User: The target is the Asp23/Gls24 family envelope stress response protein from Corynebacterium.

Target sequence: MTDYLEPSLATHIQDAVCSCDGVAHLHSGQFGEIALLYPGLRVPGLRLVAERLEVHVVVKLTAGDLHQLATTIRHAVSELVDLPIDVTIGDVTI

Starting binder: MSEKERLIERLEDFIKNFKDARKGKSHNGYFTLRSKGGKPIIFNADFVNRAIREAEEALAEAKAQ

This is the structural model for those sequences.
């Protein structure tokens, strides 16, 4: 059962997502509700739901084709975890 | 291709994606953008019109150079 990611793995996923061209940063939802929570550490923008990993991002206006960006994000994250990856664009920025 | 032309192309692609998403029906405050044979991407509906407006403004500025 996959209902937990190690804290170091979660931060590696965060770094991989933020390294994708066109991603500004992770998006923690309107109320900060989208995060993995650990003692003394909060990893925003990631959430486990029904054994799927949700990845929530803020994208740049210059990101280009969002289908290609989502494919890049899924690929980068899939190298770190063996879970289905859902990409949500929560906001846009310059 | 120049940096200006690359910027224009990226802005046009971005705008097209959001306009395509807006053509669909929202569900629980989200739009879903589907590609042929690909996995969908999900958008918060609240910002789609702002995203288009801001990207079109940036596009007009890039073209004015």
């Amino acid at each position: 059962m996959t209902d937990y990611l190690e804290p170091s793995l979660a931060t590696h996923i965060q770094d991989a997502v933020c390294s994708c061209d066109g991603v500004a940063h992770l998006h923690s939802g309107q109320f900060g509700e989208i995060a993995l929570l650990y003692p003394g550490l909060r990893v925003p923008g990631l959430r486990l739901v029904a054994e799927r990993l949700e990845v929530h991002v803020v994208v740049k206006l210059t990101a280009g084709d969002l289908h290609q960006l989502a494919t890049t994000i899924r690929h980068a994250v899939s190298e770190l975890v063996d879970l289905p990856i859902d990409v949500t664009i929560g906001d846009v920025t310059i | 291709m120049s940096e200006k032309e690359r910027l224009i192309e990226r802005l046009e692609d971005f705008i097209k994606n959001f306009k395509d998403a807006r053509k669909g029906k929202s569900h629980n405050g989200y739009f879903t953008l589907r590609s042929k044979g690909g996995k969908p991407i999900i958008f918060n509906a609240d910002f789609v019109n702002r995203a288009i407006r801001e990207a079109e403004e940036a596009l007009a500025e890039a073209k004015a150079q």

Every structure and binding effect discussed here is predicted by computation, not measured.

What does S to L at position 35 of the binder do?

Reply: The variant ranks about level with the starting design, which remains the parent. Either side chain rests against target H67 from this loop. Elsewhere, backbone hydrogen bonds from binder I42 to target V87 and binder N44 to target I89 disappear, and binder K39 nears the like-charged target R52, without evident net cost.

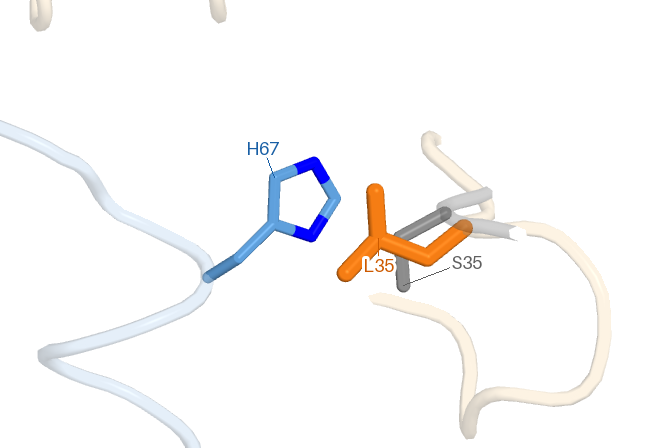
S to L at position 35 beside target H67, with the old side chain gray, the new one orange and target residues blue. Throughout, dashed lines are the polar contacts of just the one model drawn; the text follows the consensus of the predictions, so the two can differ.

User: And R to K at position 10?

Reply: Predicted binding is essentially unchanged, so the parent stays. Lysine, also long and positive, reaches from the first helix to target T62 and G64 as arginine does.

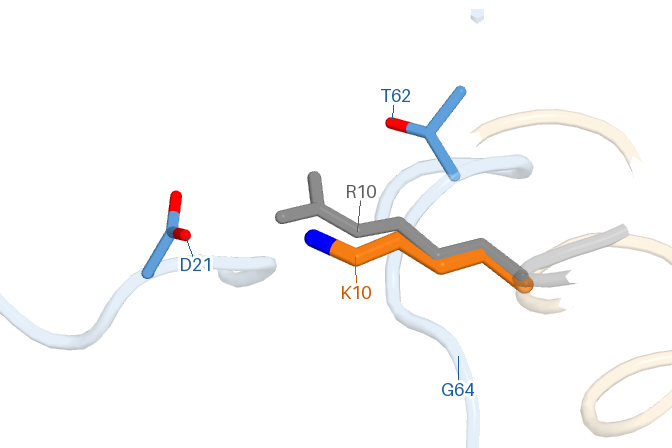
R to K at position 10, with target D21, T62 and G64.

User: What about K to W at position 39?

Reply: It ranks much the same and is not kept. Tryptophan preserves this loop's contact with target R74, although binder P40 loses its backbone hydrogen bond to that residue and binder L7 leaves target T62.

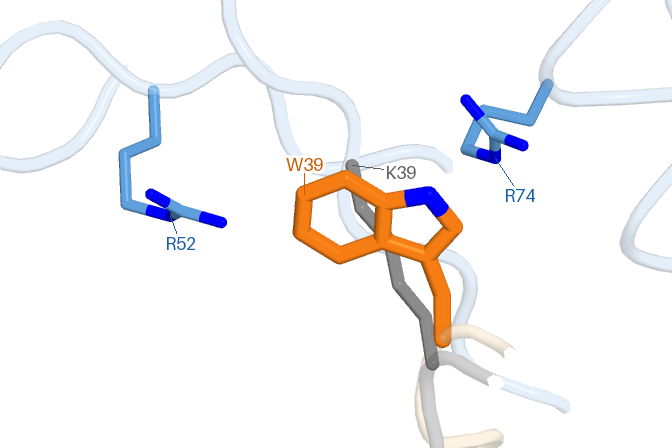
K to W at position 39, with target R52 and R74.

User: How does R to L at position 10 fare?

Reply: It ranks far lower. Arginine lies against target T62 and G64, whereas the leucine variant cannot be placed reliably. A purely hydrophobic side chain may suit this target loop poorly.

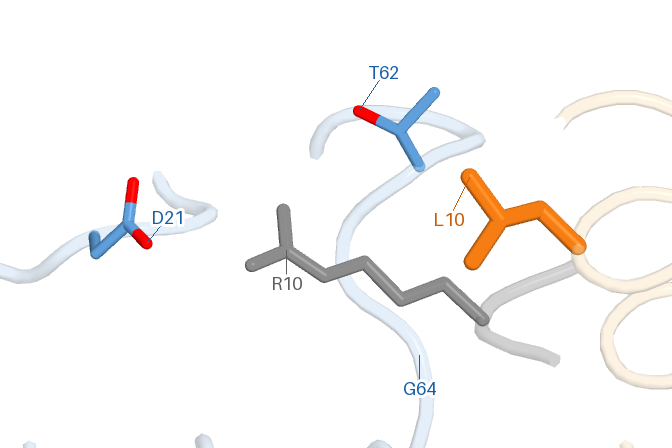
R to L at position 10, with target D21, T62 and G64.

User: And D to L at position 13?

Reply: The ranking hardly moves, and aspartate stays. Both residues meet target G64 and D65 from the first helix, so the negative charge seems dispensable. Binder L7 loses touch with target T62.

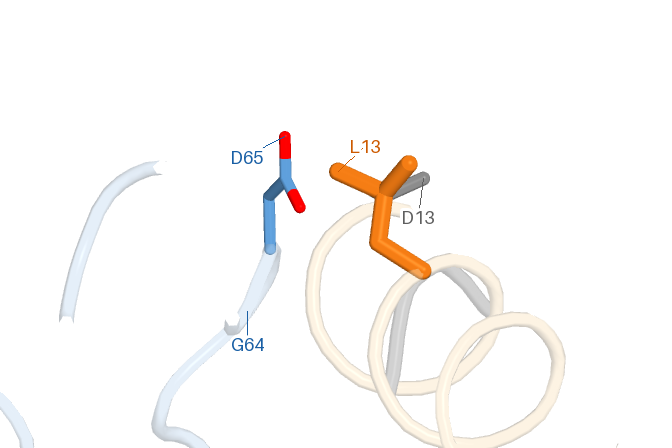
D to L at position 13, with target G64 and D65.

User: What happens with A to Y at position 55?

Reply: The variant is predicted to bind far worse. Alanine, in the second helix, only grazes target L61, and tyrosine yields no dependable binding arrangement. There may be too little room for the ring.

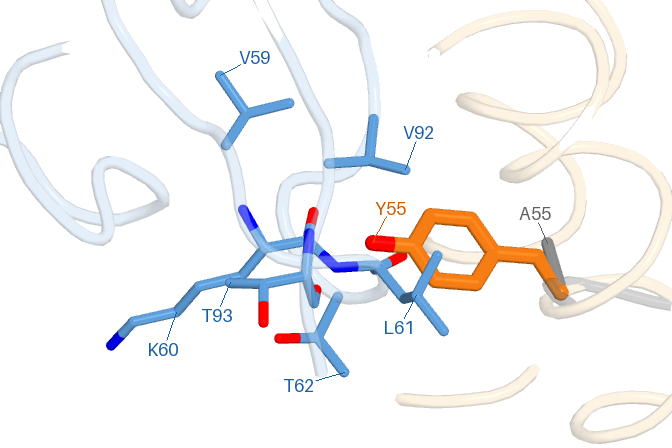
A to Y at position 55, overlaid on the parent's pose, with target residues including K60, L61 and V92.

User: What about R to V at position 10?

Reply: It ranks far below the parent, and its placement is uncertain. Short, branched and nonpolar, valine probably cannot stand in for arginine against target T62 and G64.

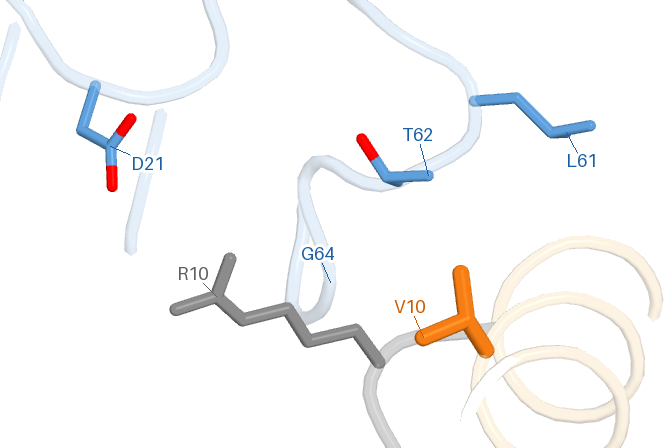
R to V at position 10, with target D21, L61, T62 and G64.

User: And R to M at position 10?

Reply: Predicted binding is much worse, with no trustworthy model of the complex. Methionine is long and flexible, which suggests that reach alone is not enough beside target T62 and G64.

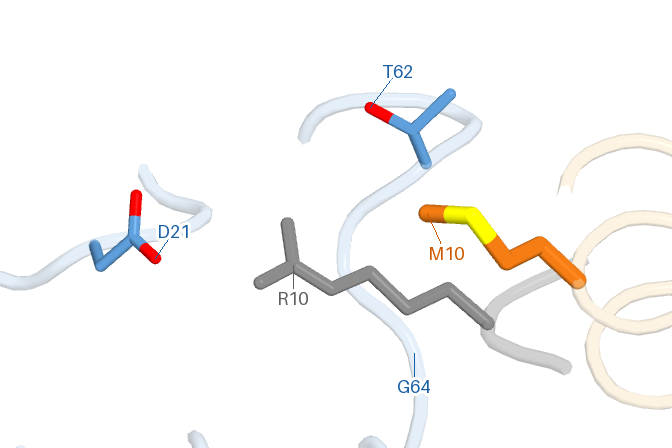
R to M at position 10, with target D21, T62 and G64.

User: What does N to I at position 17 do?

Reply: This variant ranks far lower. From the first helix, asparagine hydrogen-bonds to the backbone of target L66. Isoleucine still touches that residue, but its side chain cannot make the bond, a likely cause of the drop. Binder D13 also parts from target G64 and D65, and binder L7 from target T62.

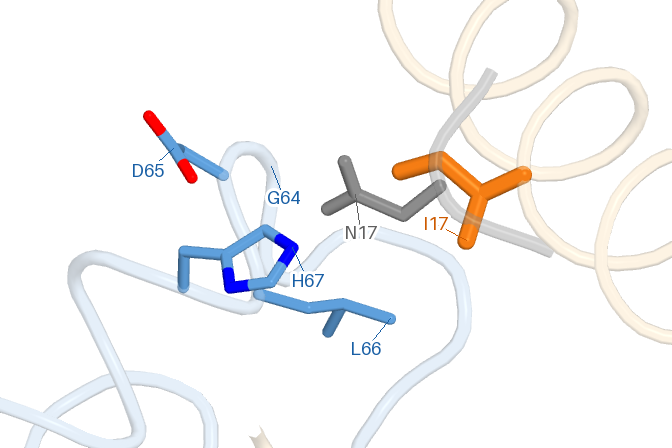
N to I at position 17, with target G64, D65, L66 and H67.

User: How about R to A at position 50?

Reply: It ranks about even, leaving the parent in place. The second helix loses a salt bridge to target D91, and alanine makes no lasting contact, so that charge pair appears to add little.

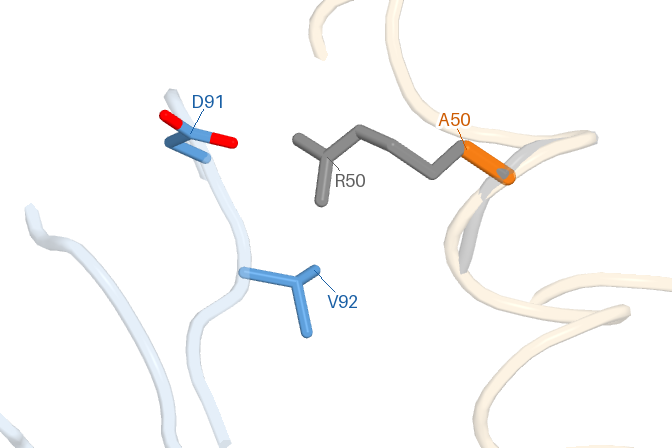
R to A at position 50, with target D91 and V92.

User: And R to T at position 10?

Reply: It is predicted to bind much worse and finds no convincing position on the target. Threonine is polar, but perhaps too short to take over arginine's contacts with target T62 and G64.

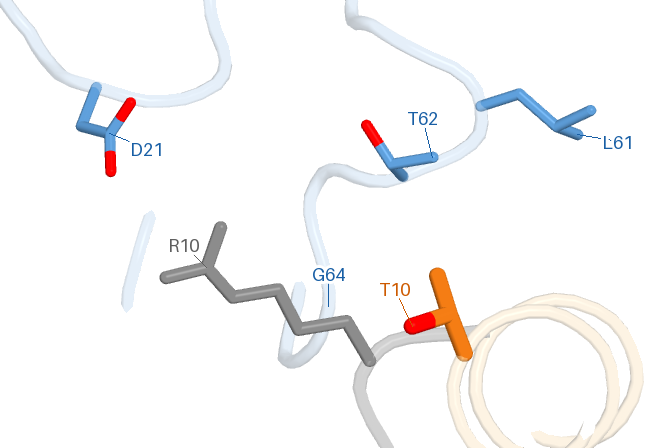
R to T at position 10, with target D21, L61, T62 and G64.

User: What happens with I to N at position 42?

Reply: The variant ranks higher and becomes the parent. With either residue, the binder's second strand forms backbone hydrogen bonds with target V87 and I89 and lies against target T88. Binder Y30 now meets that threonine too, while binder L7 leaves target T62. Asparagine may suit the polar threonine better, or make room for the tyrosine.

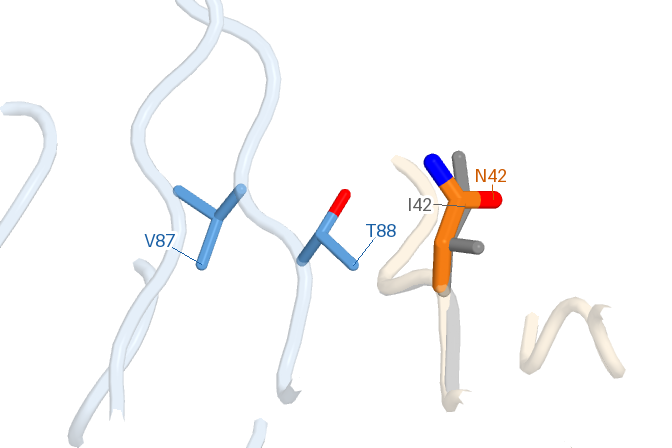
I to N at position 42, with target V87 and T88.

User: What about D to N at position 13?

Reply: It ranks alongside the new parent and is not adopted. Asparagine keeps the contact with target D65 but not G64. Removing a negative charge beside the target's aspartate brings no apparent gain.

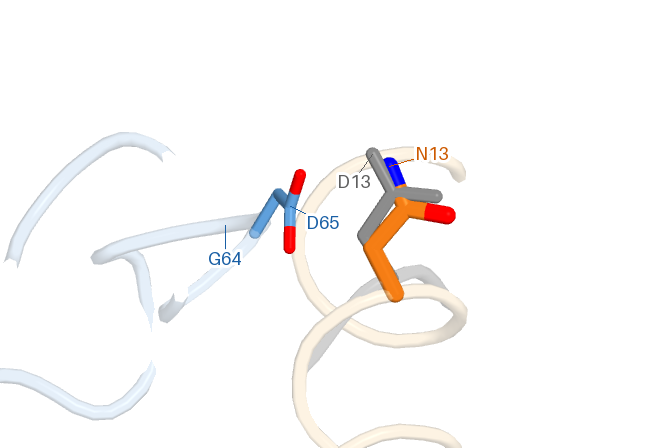
D to N at position 13, with target G64 and D65.

User: And R to A at position 10?

Reply: The ranking falls sharply, and the bound arrangement is unresolved. A lone methyl group presumably lacks the reach and polarity that arginine offers target T62 and G64.

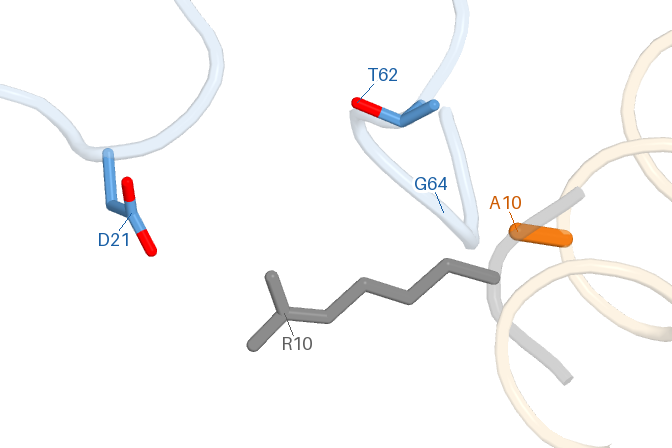
R to A at position 10, with target D21, T62 and G64.

User: How does E to R at position 54 fare?

Reply: Predicted binding is similar, so glutamate stays. Both side chains lean on target L61 from the second helix, suggesting that their carbon stems matter more here than their charges.

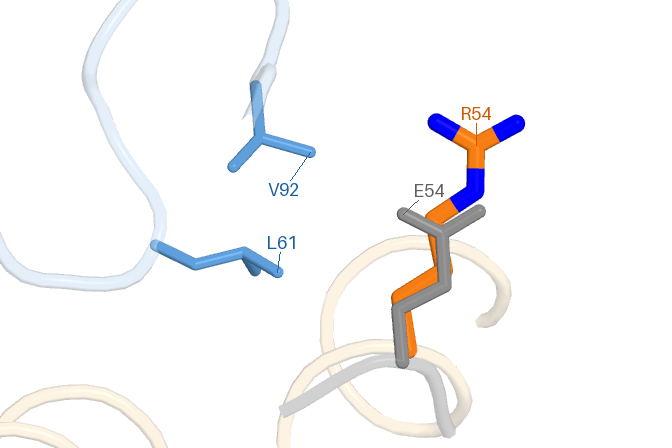
E to R at position 54, with target L61 and V92.

User: And G to Y at position 38?

Reply: It is predicted to bind better and is carried forward with binder N42. Glycine makes no stable contact from this loop, whereas tyrosine settles against H67 in the target's helix. Binder S35 also gains a hydrogen bond to that histidine. Both the ring contact and the bond plausibly help.

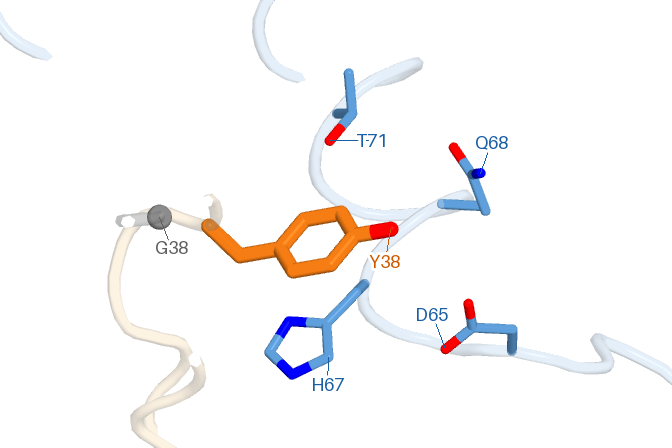
G to Y at position 38, with target D65, H67, Q68 and T71.

User: What does F to R at position 18 do?

Reply: It ranks far lower. Phenylalanine in the first helix covers target L66 and V92, while the arginine variant has no reliable placement. Burying a charge against these hydrophobic residues is probably costly.

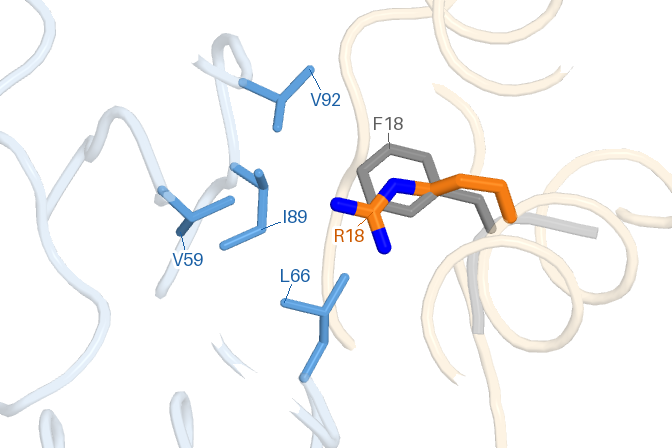
F to R at position 18, with target V59, L66, I89 and V92.

User: What about F to I at position 47?

Reply: This one ranks higher and becomes the parent. Phenylalanine in this loop spans target I89, G90, D91 and V92, whereas isoleucine touches only D91. Binder N44, however, gains a hydrogen bond to the backbone of target G90. The smaller side chain may let that bond form, outweighing the lost packing.

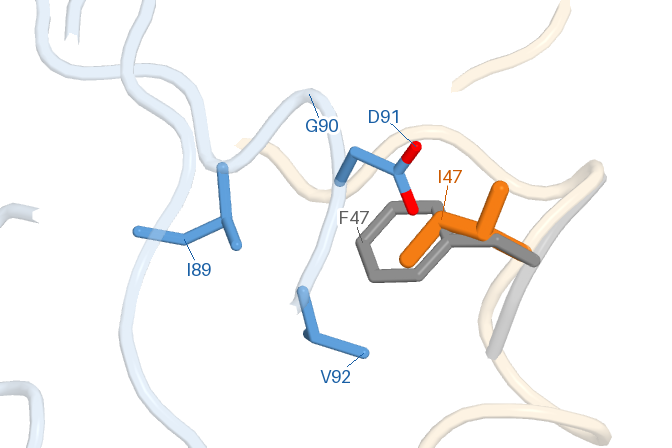
F to I at position 47, with target I89, G90, D91 and V92.

User: And R to Q at position 10?

Reply: It ranks about the same, so arginine stays. In this parent, arginine also hydrogen-bonds to the backbone of target T62. Glutamine loses that bond but still lies against target T62 and G64, suggesting that a fairly long side chain with a polar tip suffices without a charge.

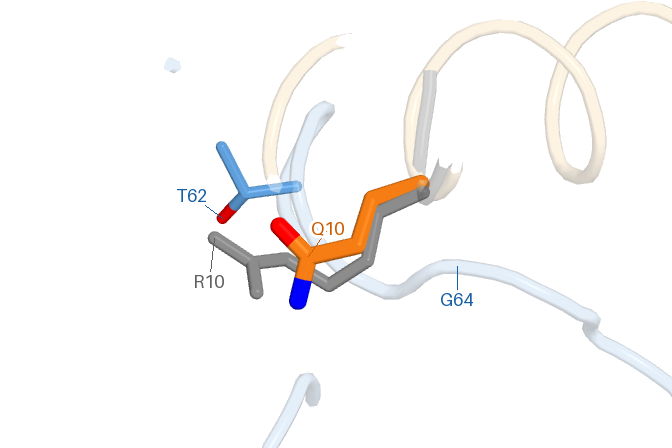
R to Q at position 10, with target T62 and G64.

User: Which design ranks highest overall, and what does this target want from a binder?

Reply: The best combines I to N at position 42, G to Y at position 38 and F to I at position 47. It ranks far higher than the start, and its interface is predicted with confidence.

Its sequence is: MSEKERLIERLEDFIKNFKDARKGKSHNGYFTLRSKGYKPINFNADIVNRAIREAEEALAEAKAQ

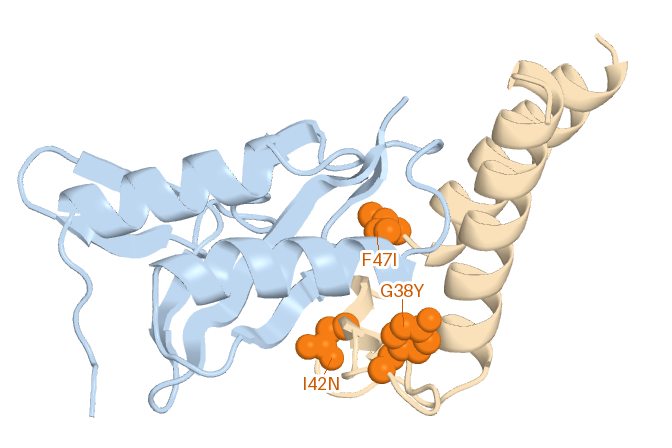
The whole final complex, with the target pale blue, the binder pale orange and side chains that differ from the start as orange spheres.

The predictions favor hydrophobic cover for target L61, L66, I89 and V92, supplied by binder L11, F14, F18, I41 and F43, though only F18 among these is varied. Alongside, binder N42 and N44 pair through their backbones with the target strand at V87 and I89.

Around that core, they favor a binder with a long, polar-tipped residue at 10 (R, K or Q) and an asparagine at 17 to bond with the backbone of target L66. They also prefer tyrosine at 38 against target H67, asparagine at 42 beside target T88, and isoleucine over phenylalanine at 47. Binder positions 13, 35, 39, 50 and 54 tolerate the replacements tried, although 35 is varied only before its hydrogen bond appears.

For predicted binding, the things to avoid in the binder are short or nonpolar side chains at 10, loss of the hydrogen bond at 17, a charged residue such as arginine at 18, and a bulky ring at 55.